A binder for this site on methylglyoxal synthase from Cellvibrio japonicus must cover a largely helical surface on which aliphatic and aromatic side chains lie among acids, bases and amides. Burying the nonpolar groups is generally favorable, but each polar group stripped of water needs a new partner. The starting design is a helical minibinder of 69 residues that meets this surface mainly with its first two helices. All structures and outcomes here come from computational prediction, and none has been checked by experiment.

Target sequence: MEYKQSPLPANKAIALVAHDNKKQDLLAWCRKHLDALRHHQLMATGTTGALIERETGLAIHKLISGPLGGDQQVGALITEGKVDMLVFFWDPFEPMPHDPDVKALLRIAAVWNIPVACNQVSADFMVASPCFSTPVERLIPDYAAYMARRAQGN

Starting binder sequence: GFSPAQLEEIDDLHGFFEKMVAVLRQTKSGEELELIQGIAKEMVVDLAEASAGPDAAAELRRRAERVLQ

Each mutant is made from, and compared with, the best design so far, called the working design. The first combines Leu35Lys and Ile39Trp in binder helix 2, where Leu35 grazes target Tyr143, Ala144 and Met147, and Ile39 rests on target Trp112 and Tyr143. Predicted affinity increases greatly, and both edits are carried forward. Lys35 has no steady partner, Trp39 lies against target Tyr143, and binder Glu42 and Met43 gain contact with that ring too. A barely engaged position may suit lysine better than leucine, but the contributions of the two edits cannot be separated.

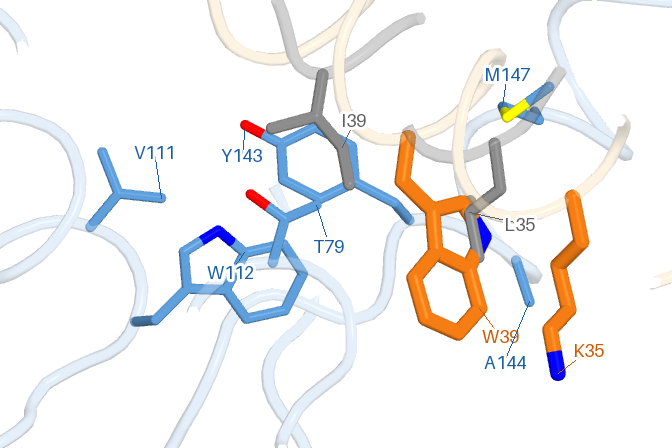
Ile39Trp and Leu35Lys near target Trp112, Tyr143 and Met147, with old side chains in gray, new ones in orange and target residues in blue. Dashes in these pictures mark polar contacts in a single prediction; the text follows the consensus of the predictions, so the two can differ.

Asp12Tyr, in helix 1, replaces an acid that touches target Pro100, while Ile36Asn, in helix 2, replaces a side chain lying against target Glu80. The mutant scores far below the working design and is set aside. It cannot be placed reliably on the target, so its new contacts are unknown. Added bulk at position 12 and lost nonpolar surface at position 36 are both possible causes.

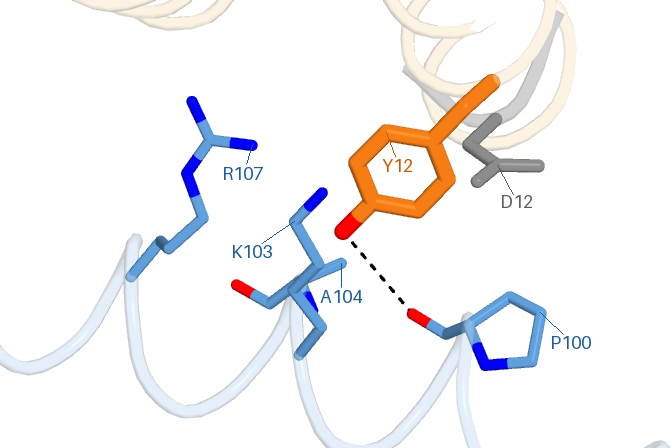
Asp12Tyr with target Pro100, Lys103, Ala104 and Arg107.

In helix 1, Val23Asn alters a residue that leans on target Gln73. This single edit is predicted to be strongly deleterious. No dependable binding geometry emerges, but since the two side chains are fairly close in size, the position probably needs nonpolar character.

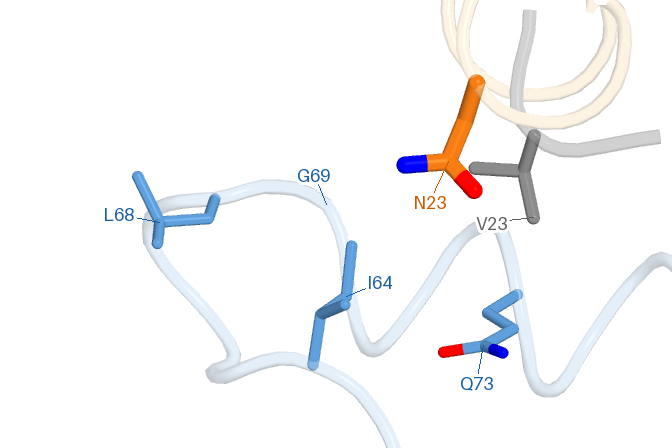
Val23Asn with target Ile64, Leu68, Gly69 and Gln73.

Val23Ile enlarges the same neighbor of target Gln73, and Trp39Ile removes the indole from target Tyr143. Together they give what is expected to be a much weaker binder, and neither is kept. Ile23 reaches target Ile64 and Gly69, and Ile39 touches target Trp112 and Tyr143. Hydrogen bonds from binder Asp46 to target Tyr143 and from binder Leu47 to target Arg107 disappear, which suggests that helix 2 sits less well.

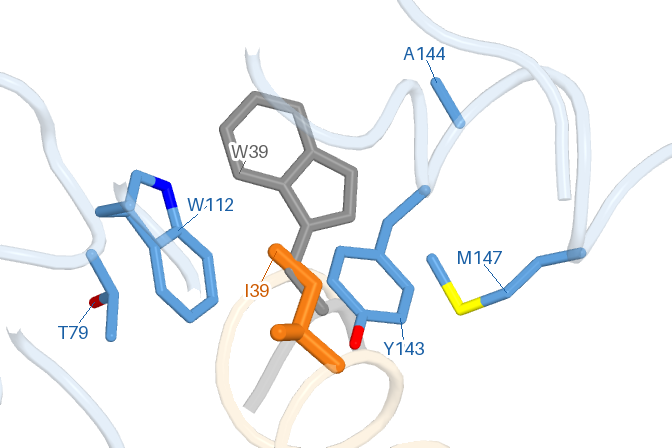
Trp39Ile with target Thr79, Trp112, Tyr143 and Met147.

Phe16Glu puts an acid in place of a helix 1 ring surrounded by target Asp71, Gln72, Asp101, Ala104, Leu105 and Ile108. The edit is predicted to be neutral, and phenylalanine stays. Glu16 hydrogen bonds to target Gln72 and the backbone of Asp101, while binder Lys19 gains a salt bridge to that aspartate. These polar links may offset both the lost packing and the closeness of two acids.

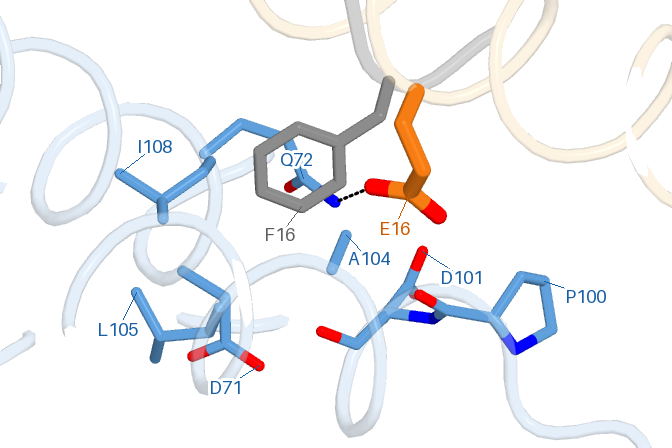
Phe16Glu among target Gln72, Asp101, Ala104 and Ile108.

Asp46Leu and Leu47Arg change adjacent residues of helix 2. Asp46 hydrogen bonds to target Tyr143, and Leu47 meets target Arg107 through packing and a backbone hydrogen bond. Predicted affinity decreases sharply, and the complex has no trustworthy arrangement. Leucine cannot supply the aspartate's hydrogen bond, and arginine would bring positive charge toward target Arg107, so either edit could be responsible.

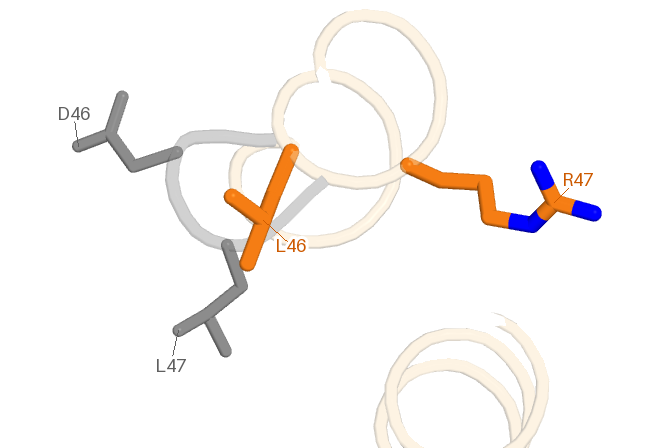
Leu47Arg and Asp46Leu, with the old binder overlaid on the new pose and no target residue near enough to be drawn.

The next mutant pairs Phe16Tyr, at the ring lying between target Asp71 and Ile108, with Asp46Trp, at the hydrogen bond to target Tyr143. It scores far below the working design. Tyr16 keeps much of the old packing but loses target Asp71 and Leu105, and Trp46 lies against target Met1, Val111 and Tyr146. The larger side chains apparently do not repay the interactions they displace, although their separate costs are unknown.

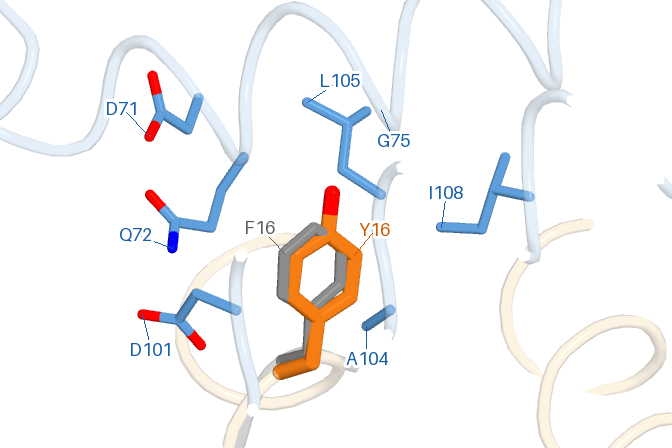
Phe16Tyr with target Asp71, Gln72, Asp101, Leu105 and Ile108.

Phe16Ala removes that same well-surrounded ring. Alongside it, Glu42Phe replaces a helix 2 acid that runs along target Tyr143, Tyr146 and Met147 and pairs with Arg150. The combination is predicted to be highly deleterious. Ala16 only brushes target Ala104, while Phe42 keeps the glutamate's neighbors without its salt bridge. Unlike glutamate, alanine at position 16 offers no polar bonds in exchange for the ring, which may account for part of the loss.

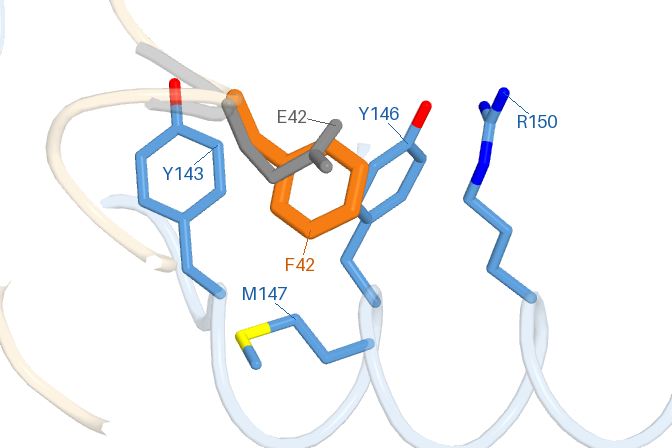
Glu42Phe against target Tyr143, Tyr146, Met147 and Arg150.

Val23Ile is now made alone, at the valine touching target Gln73. The mutant scores slightly above the working design and replaces it. Ile23 spans target Ile64, Gln72 and Gln73, and binder Met20 gains contact with target Ile108, so the extra carbon plausibly improves the fit. The earlier loss with this edit therefore seems to stem from Trp39Ile or from the pairing.

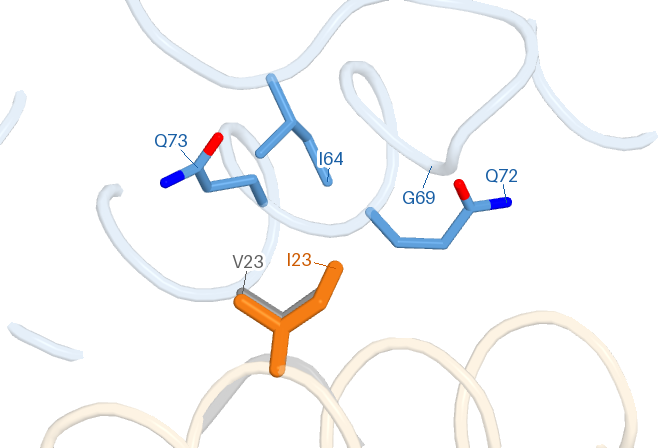
Val23Ile with target Ile64, Gly69, Gln72 and Gln73.

Leu24Arg introduces a charge where helix 1 rests on target Ala76 and Glu80. A weaker binder is expected. Arg24 adds contact with target Leu77 and forms a salt bridge to Glu80, but it approaches target Lys82, and binder Lys28 loses its own bridge to Glu80. The edit seems to exchange one ion pair for another while adding repulsion.

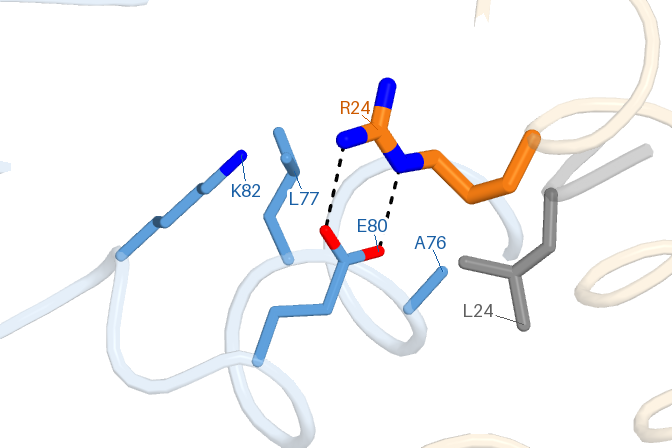
Leu24Arg with target Ala76, Leu77, Glu80 and Lys82.

Leu24Lys places a different base at that contact with target Ala76 and Glu80, while Trp39Ile again takes the indole off target Tyr143. Predicted affinity is essentially unchanged, and the pair is not adopted. Lys24 bridges to target Glu80 near Lys82, with the salt bridge from binder Lys28 intact, and Ile39 touches target Trp112, Tyr143 and Met147. The result could reflect two harmless edits or effects that cancel.

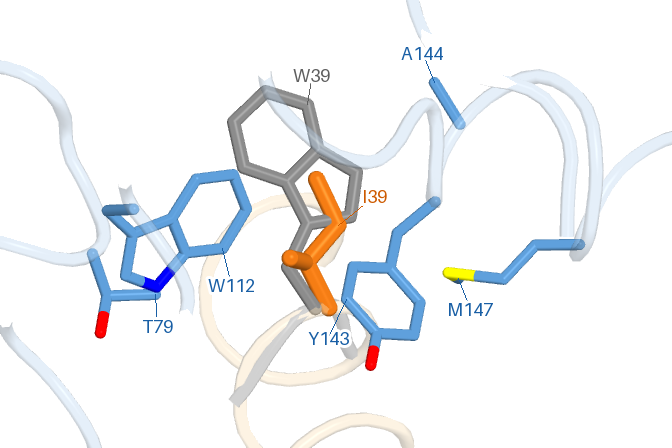
Trp39Ile beside target Trp112, Tyr143, Ala144 and Met147.

Made alone, Leu24Lys replaces the leucine on target Ala76 and Glu80 while binder Trp39 remains. This mutant scores far below the working design. Lys24 pairs with target Glu80 and, as with arginine, binder Lys28 loses its hold on that acid. Competition for one carboxylate is a plausible cause. Isoleucine at position 39 evidently offsets the penalty, though the contacts do not show how.

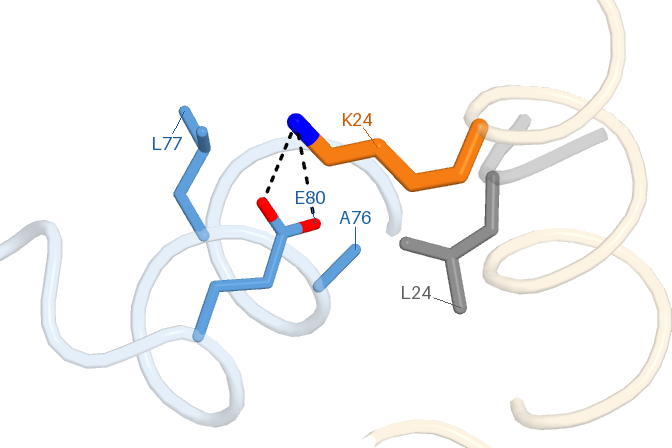
Leu24Lys with target Ala76, Leu77 and Glu80.

Ser29Glu changes a binder loop residue with no lasting target contact, and it comes with Trp39Ile at the contact with target Tyr143. The pair is predicted to be beneficial, and both edits enter the working design. Glu29 also lacks a steady partner, Ile39 touches target Trp112 as well as Tyr143, and binder Ile36 gains target Thr79. Helix 2 may be better seated, but the mixed results with Trp39Ile suggest that its value depends on the surrounding sequence.

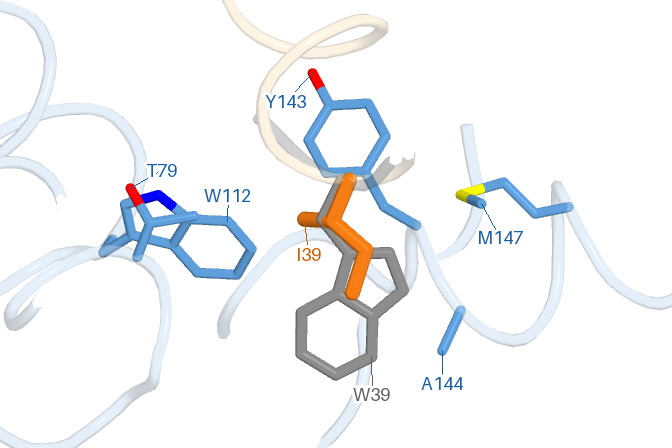
Trp39Ile near target Thr79, Trp112 and Tyr143.

In the same loop, Lys28His replaces the lysine that pairs with target Glu80 close to target Lys82. The mutant scores level with the working design, which keeps its lysine. His28 hydrogen bonds to target Glu80, so a polar link to this acid may suffice without a full charge.

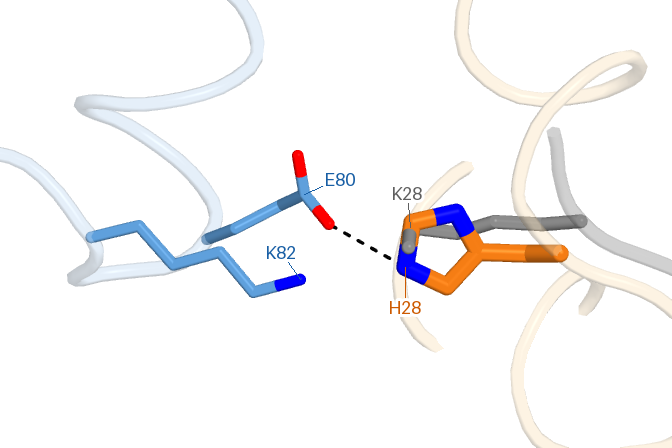
Lys28His with target Glu80 and Lys82.

Asp12Met and Phe16Arg alter the helix 1 contact with target Pro100 and the ring that reaches target Leu105 and Ile108. A large decrease in predicted affinity follows. Met12 only skims target Arg107, and Arg16 forms a salt bridge with target Asp101 but otherwise touches just Ala104. Binder Glu9 also loses its bridge to target Lys103. The new ion pair seems insufficient to cover these losses, which cannot be assigned to either edit.

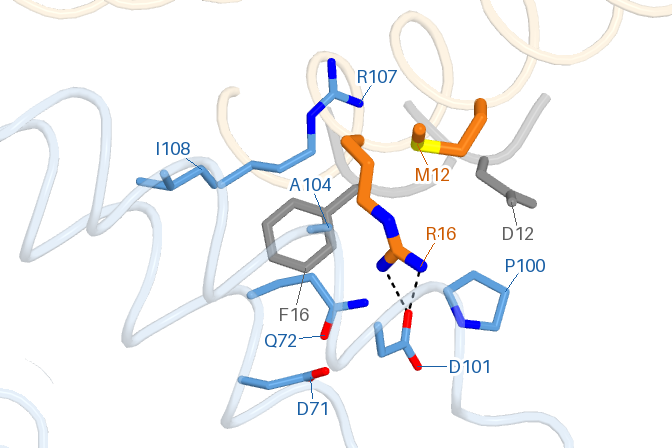
Phe16Arg and Asp12Met with target Pro100, Asp101, Ala104 and Arg107.

Ile36Asn returns as a single edit, at a residue that now lies on target Thr79 and Glu80. It is predicted to be mildly deleterious. Asn36 scarcely reaches target Glu80, consistent with a small loss of packing. The much larger drop when it accompanies Asp12Tyr may thus owe more to the tyrosine, although the backgrounds differ.

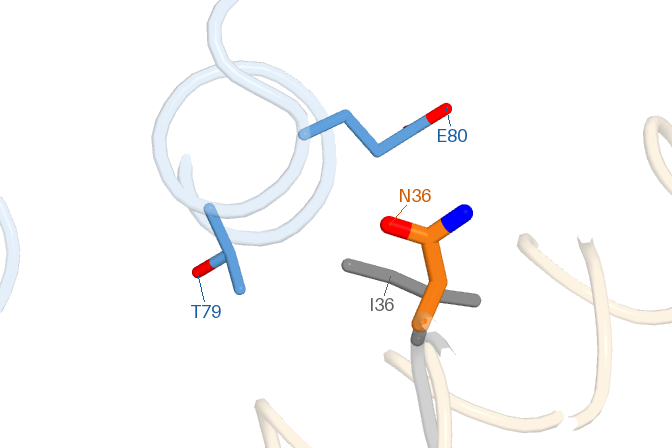
Ile36Asn with target Thr79 and Glu80.

Lys19His changes a helix 1 residue lying on target Gln72, and Glu42Met removes the acid paired with target Arg150. The mutant is expected to bind more weakly. His19 keeps target Gln72 and hydrogen bonds to the backbone of target Leu68, while Met42 retains the packing on target Tyr143, Tyr146 and Met147. The missing salt bridge may contribute, but the histidine could equally be the cause.

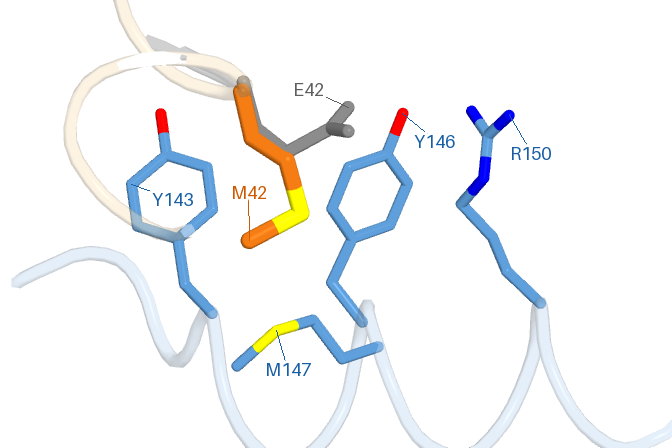
Glu42Met with target Tyr143, Tyr146, Met147 and Arg150.

Glu42Tyr replaces that same partner of target Arg150, and Ser51Glu changes a helix 2 residue in faint contact with target Arg107. The predicted effect is neutral, and neither edit is retained. Tyr42 lies along target Tyr143, Tyr146, Met147 and Arg150, while Glu51 pairs with target Lys103. The salt bridge at position 42 appears replaceable, at least when another forms elsewhere.

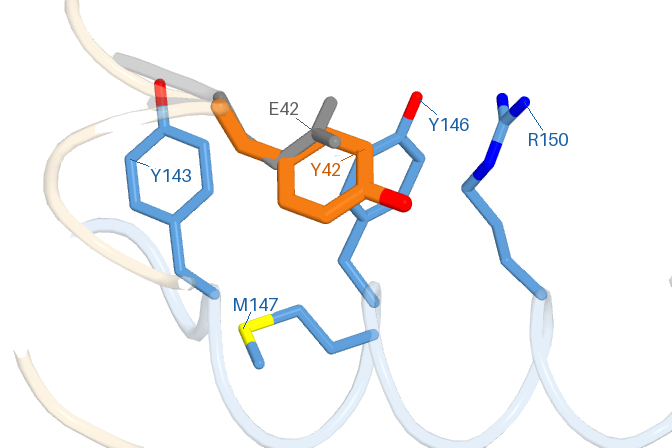
Glu42Tyr beside target Tyr143, Tyr146, Met147 and Arg150.

Lys19Thr shortens the side chain on target Gln72, and Leu24Tyr enlarges the one on target Ala76 and Glu80. Predicted affinity hardly moves, so the working design stands. Thr19 adds contact with target Leu68, and Tyr24 keeps the leucine's neighbors while hydrogen bonding to the backbone of target Ala76. Binder Met20 loses target Gln72, Gly75 and Ile108, which may cancel these gains.

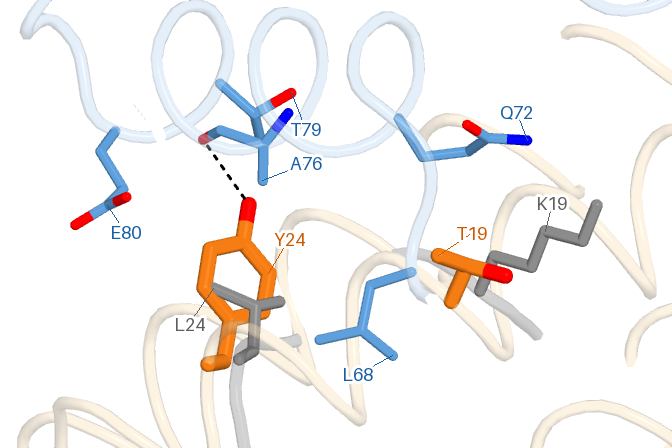
Leu24Tyr and Lys19Thr with target Leu68, Gln72, Ala76 and Glu80.

The best design overall carries Val23Ile, Ser29Glu and Leu35Lys, with position 39 restored to isoleucine. It scores far above the starting design, and its interface is predicted with confidence. Of the three changed residues only Ile23 steadily touches the target, so direct contacts explain the gain only in part.

Final binder sequence: GFSPAQLEEIDDLHGFFEKMVAILRQTKEGEELEKIQGIAKEMVVDLAEASAGPDAAAELRRRAERVLQ

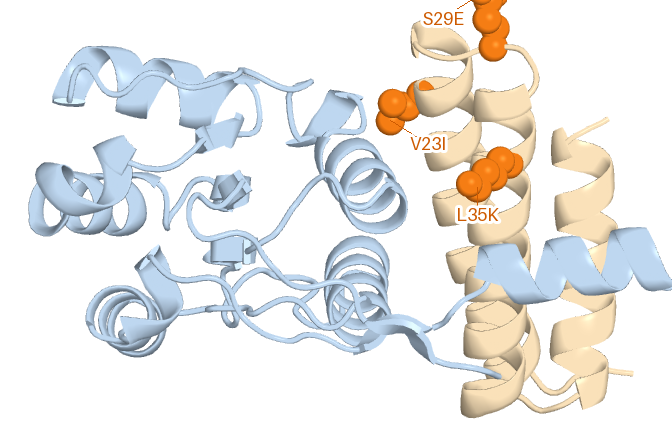
The final complex, with the target in pale blue, the binder in pale orange and side chains that differ from the start as orange spheres.

Against this target, the predictions favor a nonpolar center bordered by polar partners. On binder helix 1, Phe16 and Met20 cover the surface around target Gln72, Ala104 and Ile108, although a hydrogen-bonding glutamate can stand in at position 16. Position 23 does best with a branched aliphatic residue, isoleucine slightly ahead of valine, and leucine suits position 24. On helix 2, Ile36 rests on target Thr79 and Glu80, while Ile39 and Met43 cover target Trp112 and Tyr143. At the border, the favored design pairs binder Glu9 with target Lys103 and Arg107, binder Glu42 with target Arg150, and binder Asp46 with target Tyr143. It also keeps Leu47 against target Arg107, offers target Glu80 a polar partner from position 28, and accommodates charges at the unengaged positions 29 and 35.

The predictions disfavor asparagine at binder position 23 and, mildly, at 36, as well as a base at 24 that displaces Lys28 from target Glu80. Paired edits that remove Asp12 or Asp46, or that put alanine, tyrosine or arginine at position 16, also fare poorly, though the individual effects are unresolved. A new salt bridge or a larger ring is not reliably favored in itself, and each is best judged against the contacts it displaces.